Minibinder design against a LuxR family two-component transcriptional regulator from Nitrolancea hollandica Lb

Target sequence: MNTSSSPPAEISPARLVIVDDHALVREGLRSMLEAEPDLHIAGEAANGREAIELCRRLRPDVVLMDLRMPVMDGIAATRRIKAEYPSTHVIILTIRDSPDYLTEAREAGADAYLLKEVSHQEIAATIRHVLQRQPVRQQWRL

Starting binder sequence: MSIKEQLEKAIKDYERYKKRYERLAEKVAKSGEDEEYVQAVLKDFKEFLKDLEKLIEELKKQL

Predicted starting complex, target first:
């Protein structure tokens, strides 16, 4: 082990994709989440199909997934993303908490489920939490 | 990072994000958008700016 070893001198931000059919929502979330030095917005999508394509190309660490979107909804997209890219974590964002949606999201493999009115700080904390729970090959950080 | 350096960074961050907020708020106003979630995002962004203002005030007191 190198005696000059420091904590990672290079910050390796978590790579995020924001999926929501409303451009103003994506812009606001991006602006606030980019303030966090450990987070990077790698891409944005307006529907579930685009989200799956971005996961294929970018292999993001986390997807922030809106439930209700045209073309393909967030539950269907989550199921496919988790099946095809199991290392990608999916956090569902929804306007209303519904037992049916919660059950469907869990069964689709979502890693977390948040109400949309939560703050960007809670979104960031949840991102950090899901990444800590499921490190790919690195189980912990010193 | 020194308190002075932290303060300089916080002021720069505040000015940058204030401009982004004003631009987003203008787009929302021009669009006529009143969707609940869009308004919640604006509110969250405004609270983020207030937190930066608090940080700046606290750092100034430590100088």
């Amino acid at each position: 082990m190198n005696t000059s070893s420091s904590p990672p001198a290079e910050i390796s931000p978590a790579r995020l994709v924001i999926v929501d059919d409303h451009a103003l929502v994506r812009e606001g979330l991006r602006s606030m989440l980019e303030a966090e030095p450990d987070l990077h917005i790698a891409g944005e999508a307006a529907n579930g199909r685009e989200a799956i394509e971005l996961c294929r190309r970018l292999r993001p660490d986390v997807v922030l997934m809106d439930l209700r979107m045209p073309v393909m909804d967030g539950i269907a997209a989550t199921r496919r993303i988790k099946a095809e890219y199991p290392s990608t974590h999916v956090i569902i964002l929804t306007i209303r908490d519904s037992p049916d949606y919660l059950t469907e999201a869990r069964e689709a493999g979502a890693d977390a489920y948040l109400l949309k009115e939560v703050s960007h700080q809670e979104i960031a904390a949840t991102i950090r939490h899901v990444l800590q729970r499921q490190p790919v090959r690195q189980q912990w950080r010193l | 990072m020194s308190i002075k350096e932290q303060l300089e960074k916080a002021i720069k961050d505040y000015e940058r994000y204030k401009k982004r907020y004003e631009r987003l708020a203008e787009k929302v106003a021009k669009s006529g958008e009143d969707e609940e979630y869009v308004q919640a995002v604006l509110k969250d962004f405004k609270e983020f700016l207030k937190d930066l203002e608090k940080l700046i005030e606290e750092l100034k007191k430590q100088l």

All structures and binding outcomes described here are computed predictions, not measurements.

The first mutant is E33N/D51T. In the binder, loop residue E33 hydrogen-bonds to the target's H22, and D51 on helix 2 to the target's Q121. The mutant ranks about level with the starting design, which remains the template, the best design so far. N33 only grazes H22 and T51 has no lasting contact, so neither hydrogen bond seems essential.

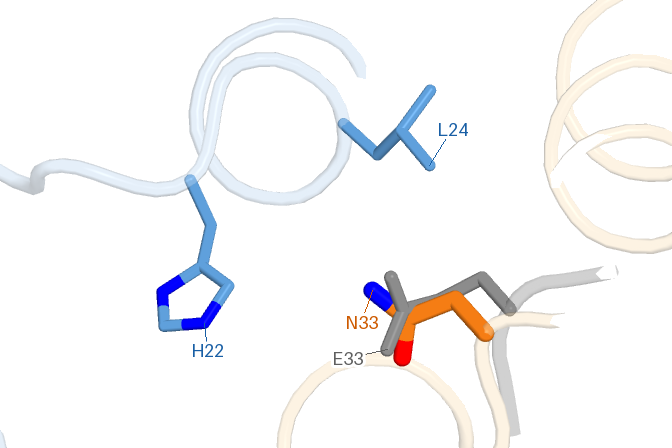
E33N near the target's H22 and L24, with the old side chain gray, the new one orange and target residues blue. Dashes in these pictures mark polar contacts in a single prediction; the discussion ignores those that don't recur across predictions.

V38L lengthens a helix 2 side chain that rests against the target's H22. It outperforms the template in silico and is carried forward. L38 lies against the target's L24 and V25, and the extra carbon probably helps it reach this hydrophobic patch.

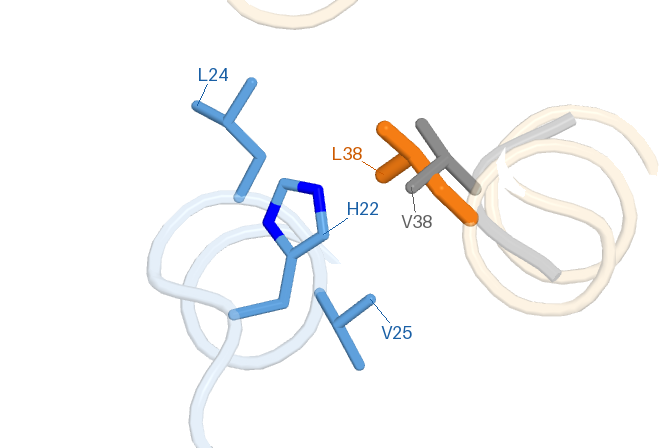
V38L with the target's H22, L24 and V25.

In E35S/E47N/F48S, the binder gives up E35, which touches the target's H22 and pairs with its R68, E47, which has no stable partner, and F48, which leans on the target's H120. This mutant ranks far lower. No reliable complex is predicted, so the loss cannot be assigned to one mutation.

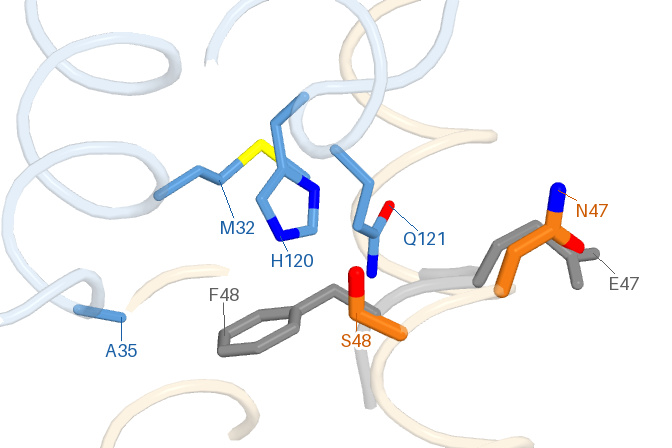
F48S and E47N with the target's M32, A35, H120 and Q121.

R20F/K27R/F48Y alters the same contact with the target's H120, along with helix 1 residues R20 and K27, which form salt bridges to the target's E34 and E27. It underperforms heavily in silico, with no dependable binding mode. Phenylalanine cannot replace the salt bridge at position 20, though the other mutations may also contribute.

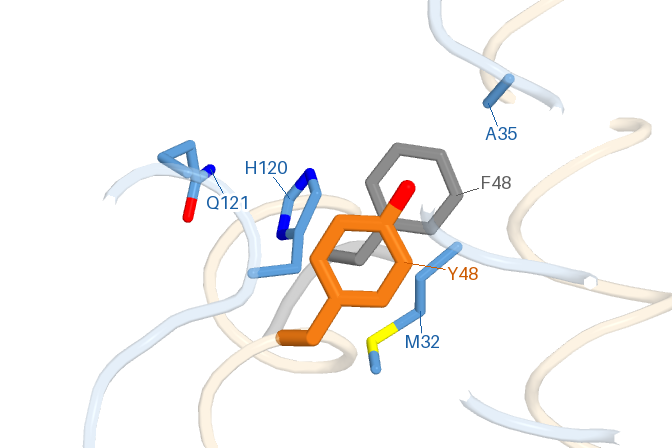
F48Y with the target's M32, A35, H120 and Q121.

Next comes L24Y/K27V/D44Y. The binder's L24 and K27 both meet the target's L24 and E27, while D44 on helix 2 lies against the target's M32 and S119 and hydrogen-bonds to its H120. The ranking falls far below the template's, and the placement is uncertain. Valine cannot form a salt bridge, and tyrosine may be too bulky for position 44.

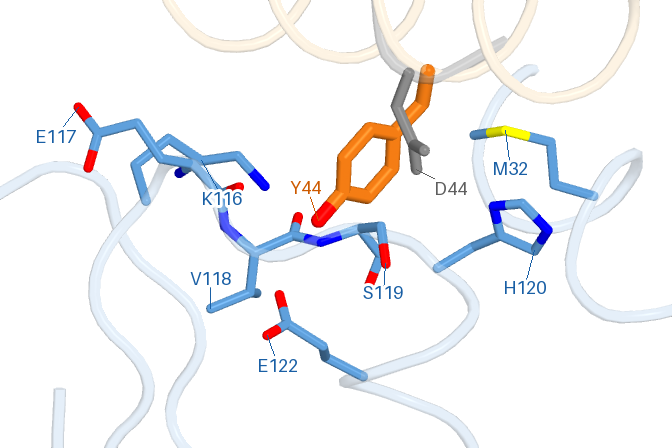
D44Y, laid onto the template's pose, with the target's M32 and K116 to H120.

D51K reverses the charge of a binder residue that now only brushes the target's Q121. The mutant ranks much lower. K51 hydrogen-bonds to Q121, while the binder's V28 loses touch with the target's L24. These small shifts do not explain so large a drop.

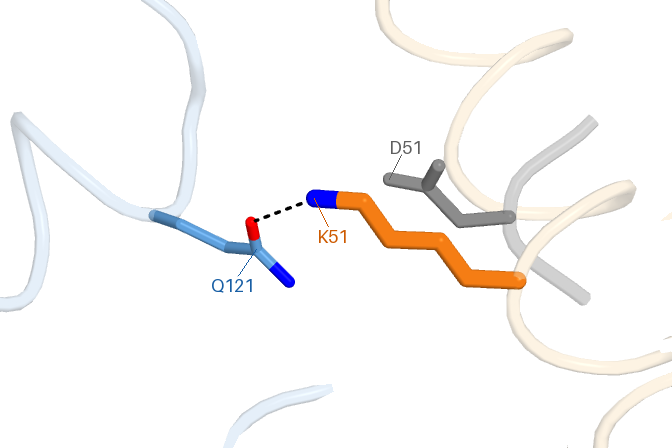
D51K with the target's Q121.

R20K/Y37F/V41A shortens the binder's partner for the target's E34, removes the hydroxyl from Y37, which lies on the target's V25 and K116, and trims V41, which covers the target's G28. In silico it underperforms by a wide margin and yields no trustworthy pose. Alanine may leave a gap over the glycine, but that mutation is not tested alone.

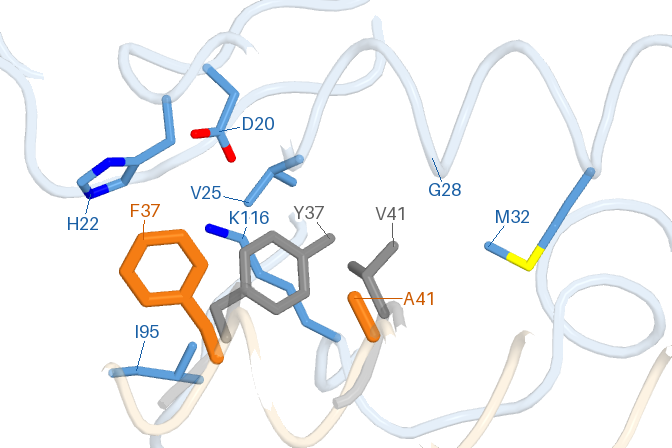
Y37F and V41A with target residues including V25, G28 and K116.

D44K puts a long, positive side chain where the binder's aspartate meets the target's M32, S119 and H120. It ranks far lower, and the prediction settles on no clear complex. This single mutation suggests that lysine's length or charge is a poor fit so close to the target's backbone.

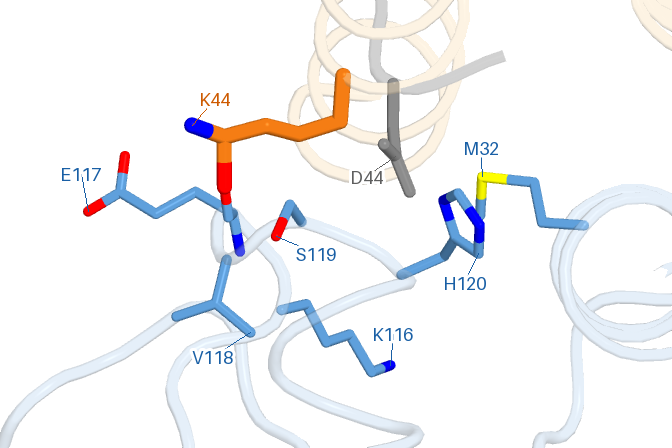
D44K with the target's M32 and K116 to H120.

R20K/Y37K/D51K places lysines at the binder positions facing the target's E34, its V25 and K116, and its Q121. The mutant ranks higher and becomes the template. K37 forms salt bridges with the target's D20, D21 and D66, despite the nearby positive charge of K116. K20 only skims the target's S31, and K51 hydrogen-bonds to Q121. Since D51K alone ranks much lower, neutralizing the acidic cluster is the likeliest source of the gain, although Y37K is not isolated.

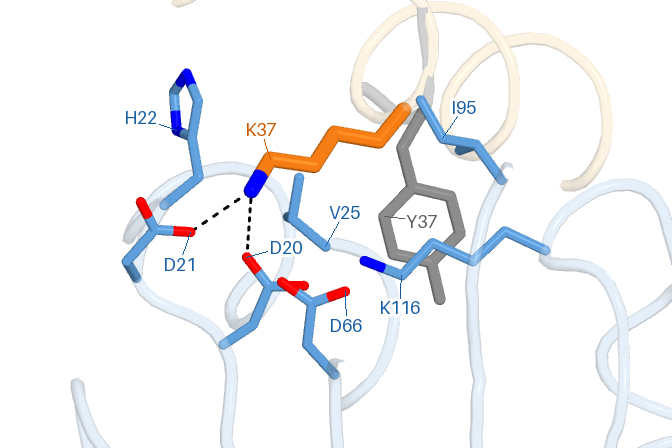
Y37K with target residues including D20, D21, D66 and K116.

E35S/D44N removes negative charges from the binder, one beside the target's H22 and one hydrogen-bonded to its H120. This pair underperforms the template in silico. S35 scarcely reaches H22, and N44 bonds to the backbone of the target's K116, V118 and H120 but no longer to the H120 side chain. Either lost contact could be responsible, and the added backbone bonds apparently do not compensate.

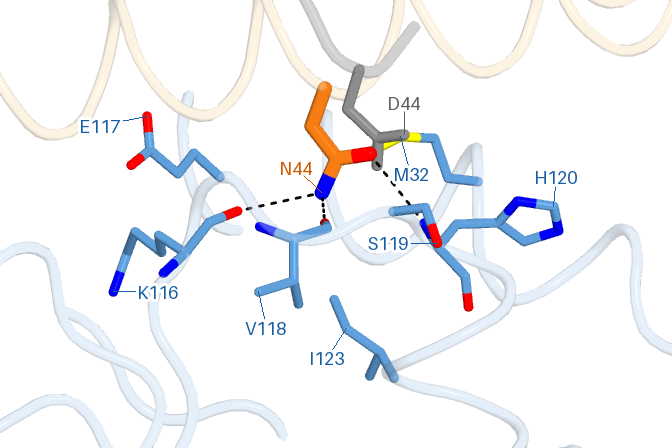
D44N with target residues including M32, K116, V118 and H120.

L24H/E36Y/F45E changes the binder's L24, which touches the target's L24 and E27, E36, which sits by the target's I95 and E117, and F45, which covers the target's S31 and M32. It ranks far below the template, with no credible pose. Burying a carboxylate against methionine is a plausible cause, though the mutations cannot be separated.

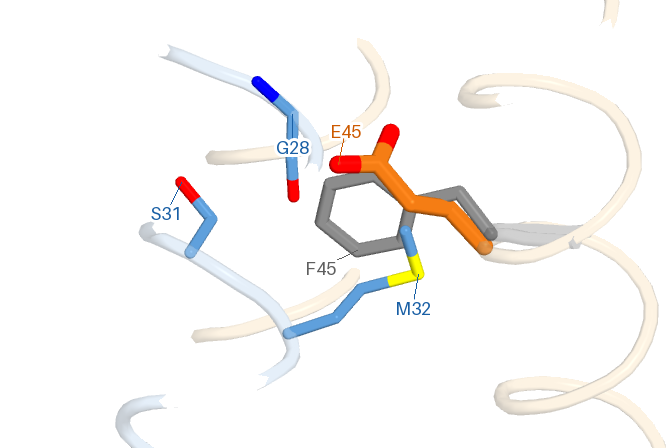
F45E, laid onto the template's pose, with the target's G28, S31 and M32.

D44S/F48S shrinks both binder residues that contact the target's H120, with D44 also touching the target's M32 and S119, and F48 its A35. The mutant outperforms the template in silico and replaces it. S44 hydrogen-bonds to the backbone of the target's V118, and S48 bonds to H120 and, through its own backbone, to Q121. The binder's Y17 gains hydrogen bonds to H120 and the M32 backbone. The serines probably let both helices settle closer. F48S also appears in an earlier mutant that ranks far lower, so its value may depend on its companions.

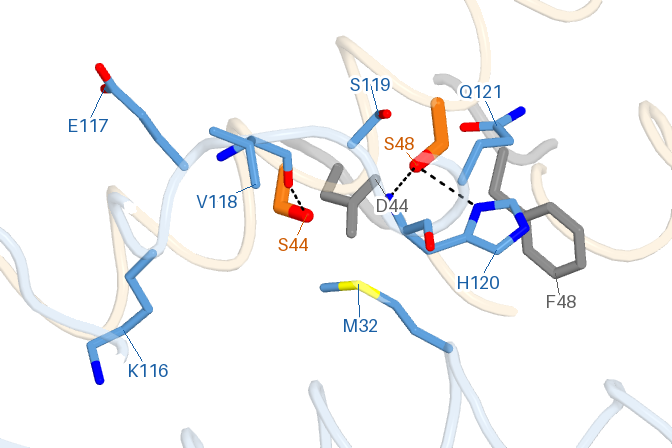
D44S and F48S with the target's M32 and K116 to Q121.

L24R/K37E affects the binder's L24, now over the target's G28, and K37, which pairs with the target's D20, D21 and D66. The result ranks lower. R24 gains a salt bridge to the target's E27 and E37 one to its K116, but E37 also sits close to D20 and D66. Repulsion there probably outweighs the new pairs.

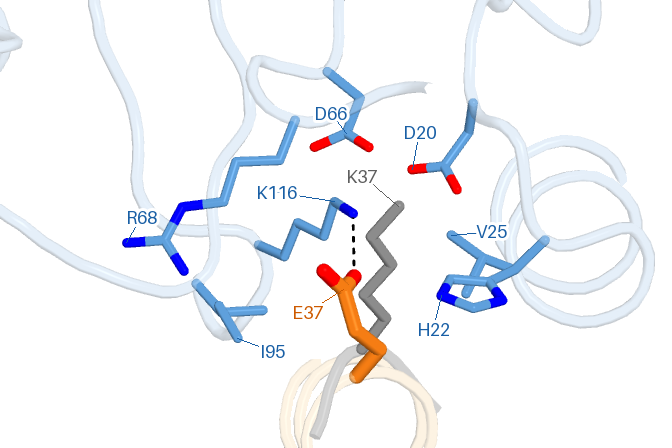
K37E with target residues including D20, D66 and K116.

In K27E/E36Q/F45L, the binder residues replaced are K27 and E36, salt-bridged to the target's E27 and R96, and F45, which spans the target's G28 and M32. A large drop in rank follows. Both salt bridges vanish, and L45 reaches only M32. The binder's K20 leaves the target's S31 and E34 to join binder R23 in pairing with the target's E27. Lost charge pairing and thinner packing probably both matter.

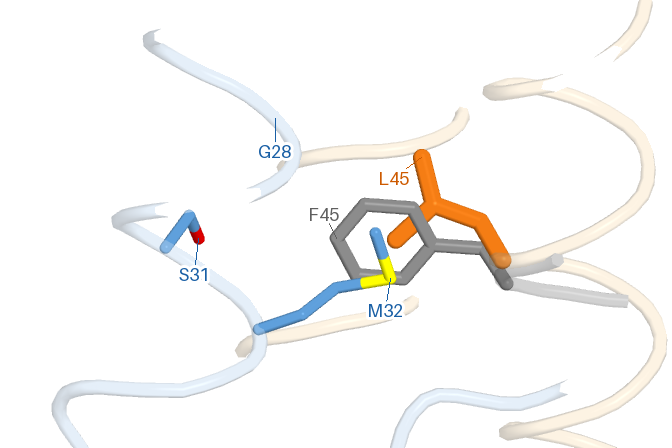
F45L with the target's G28, S31 and M32.

L24Y/E47N changes the binder's leucine over the target's G28 and its glutamate against the target's S119. It ranks higher, and both mutations enter the template. Y24 lies on the target's L24 and G28 and hydrogen-bonds to the L24 backbone, while N47 bonds to the backbone of the target's E117. Either new bond could account for the gain. Each mutation appears earlier in a much lower-ranking mutant, where the accompanying changes or the older template may be the cause.

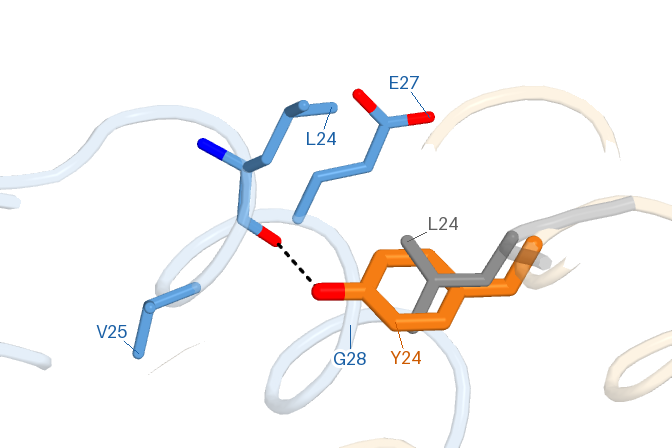
L24Y with the target's L24, V25, E27 and G28.

F45N/S48I replaces the binder's ring over the target's G28 and M32, and the serine bonded to the target's H120 and Q121. This mutant underperforms sharply in silico. N45 holds no consistent contact, I48 touches M32 instead, and the binder's Y17 loses its hydrogen bonds. The hydrophobic anchor and the neighboring polar network appear to be disrupted together.

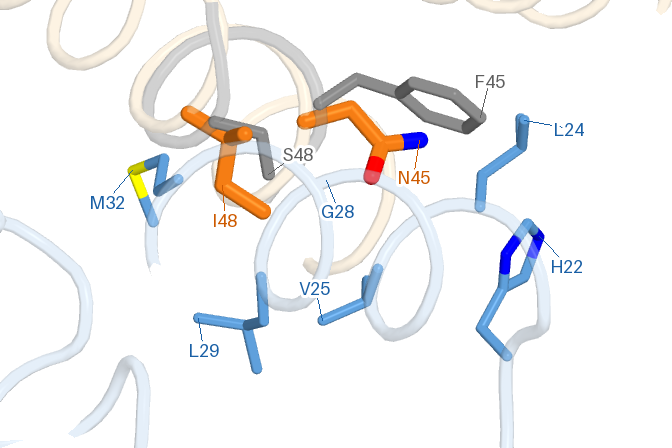
S48I and F45N, with the old binder laid onto the new pose, near target residues including G28, L29 and M32.

R16W/L38P/F45L alters the binder's R16, at the edge of the target's A35, L38, on the target's H22, L24 and V25, and F45, on its G28 and M32. The mutant ranks lower than the template. W16 adds contact with the target's E34 and A35, but P38 loses L24 and L45 loses G28. Proline may also strain helix 2, and the tryptophan seems unable to offset these losses.

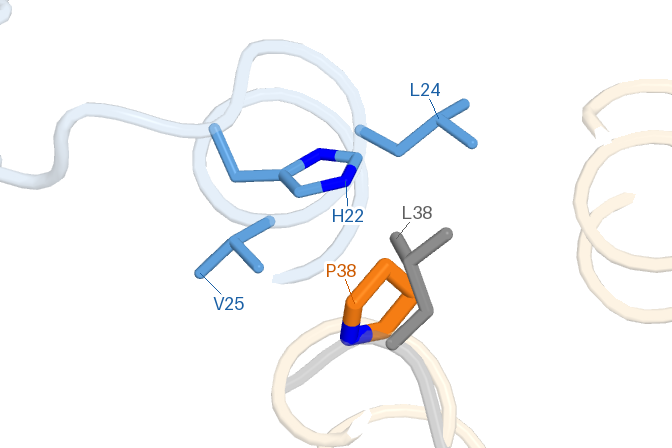
L38P with the target's H22, L24 and V25.

The best design overall is the L24Y/E47N mutant, which carries R20K/L24Y/Y37K/V38L/D44S/E47N/F48S/D51K relative to the start. It ranks far higher than the starting design, and its interface is predicted with confidence.

Final binder sequence: MSIKEQLEKAIKDYERYKKKYERYAEKVAKSGEDEEKLQAVLKSFKNSLKKLEKLIEELKKQL

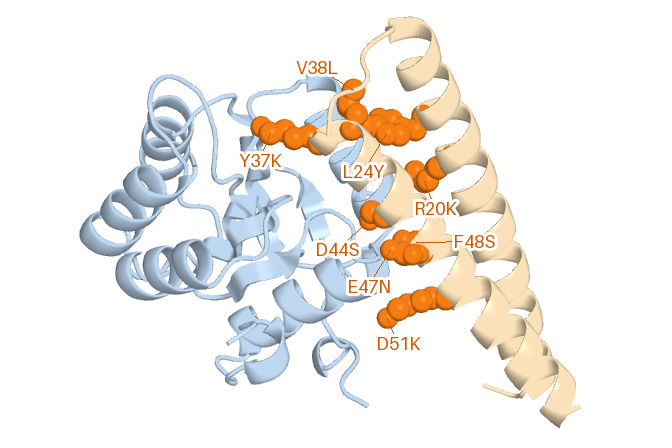
The final complex, with the target pale blue, the binder pale orange and side chains that differ from the start as orange spheres.

The predictions favor a hydrophobic center over the target's L24, V25, G28 and M32, supplied by the binder's Y24, L38, V41 and F45. Leucine at 38 is the only gain shown by a single mutation. Every mutant that replaces F45 ranks lower, though always with other changes, and a flat ring plausibly suits the surface over G28.

Around this center, the predictions favor complementary charges: binder K37 in the target's D20, D21 and D66 cluster, K27 against the target's E27, K20 against its E34, and E36 against its R96. Along the target's E117 to Q121, they prefer compact polar residues, with binder S44, N47 and S48 bonding to exposed backbone and Y17 linking the target's M32 and H120.

The predictions argue against long or bulky side chains at binder position 44, acidic ones at 27 and 37, smaller or polar ones at 45, and probably proline at 38. Several retained mutations also occur in much lower-ranking mutants, so they are best judged in combination.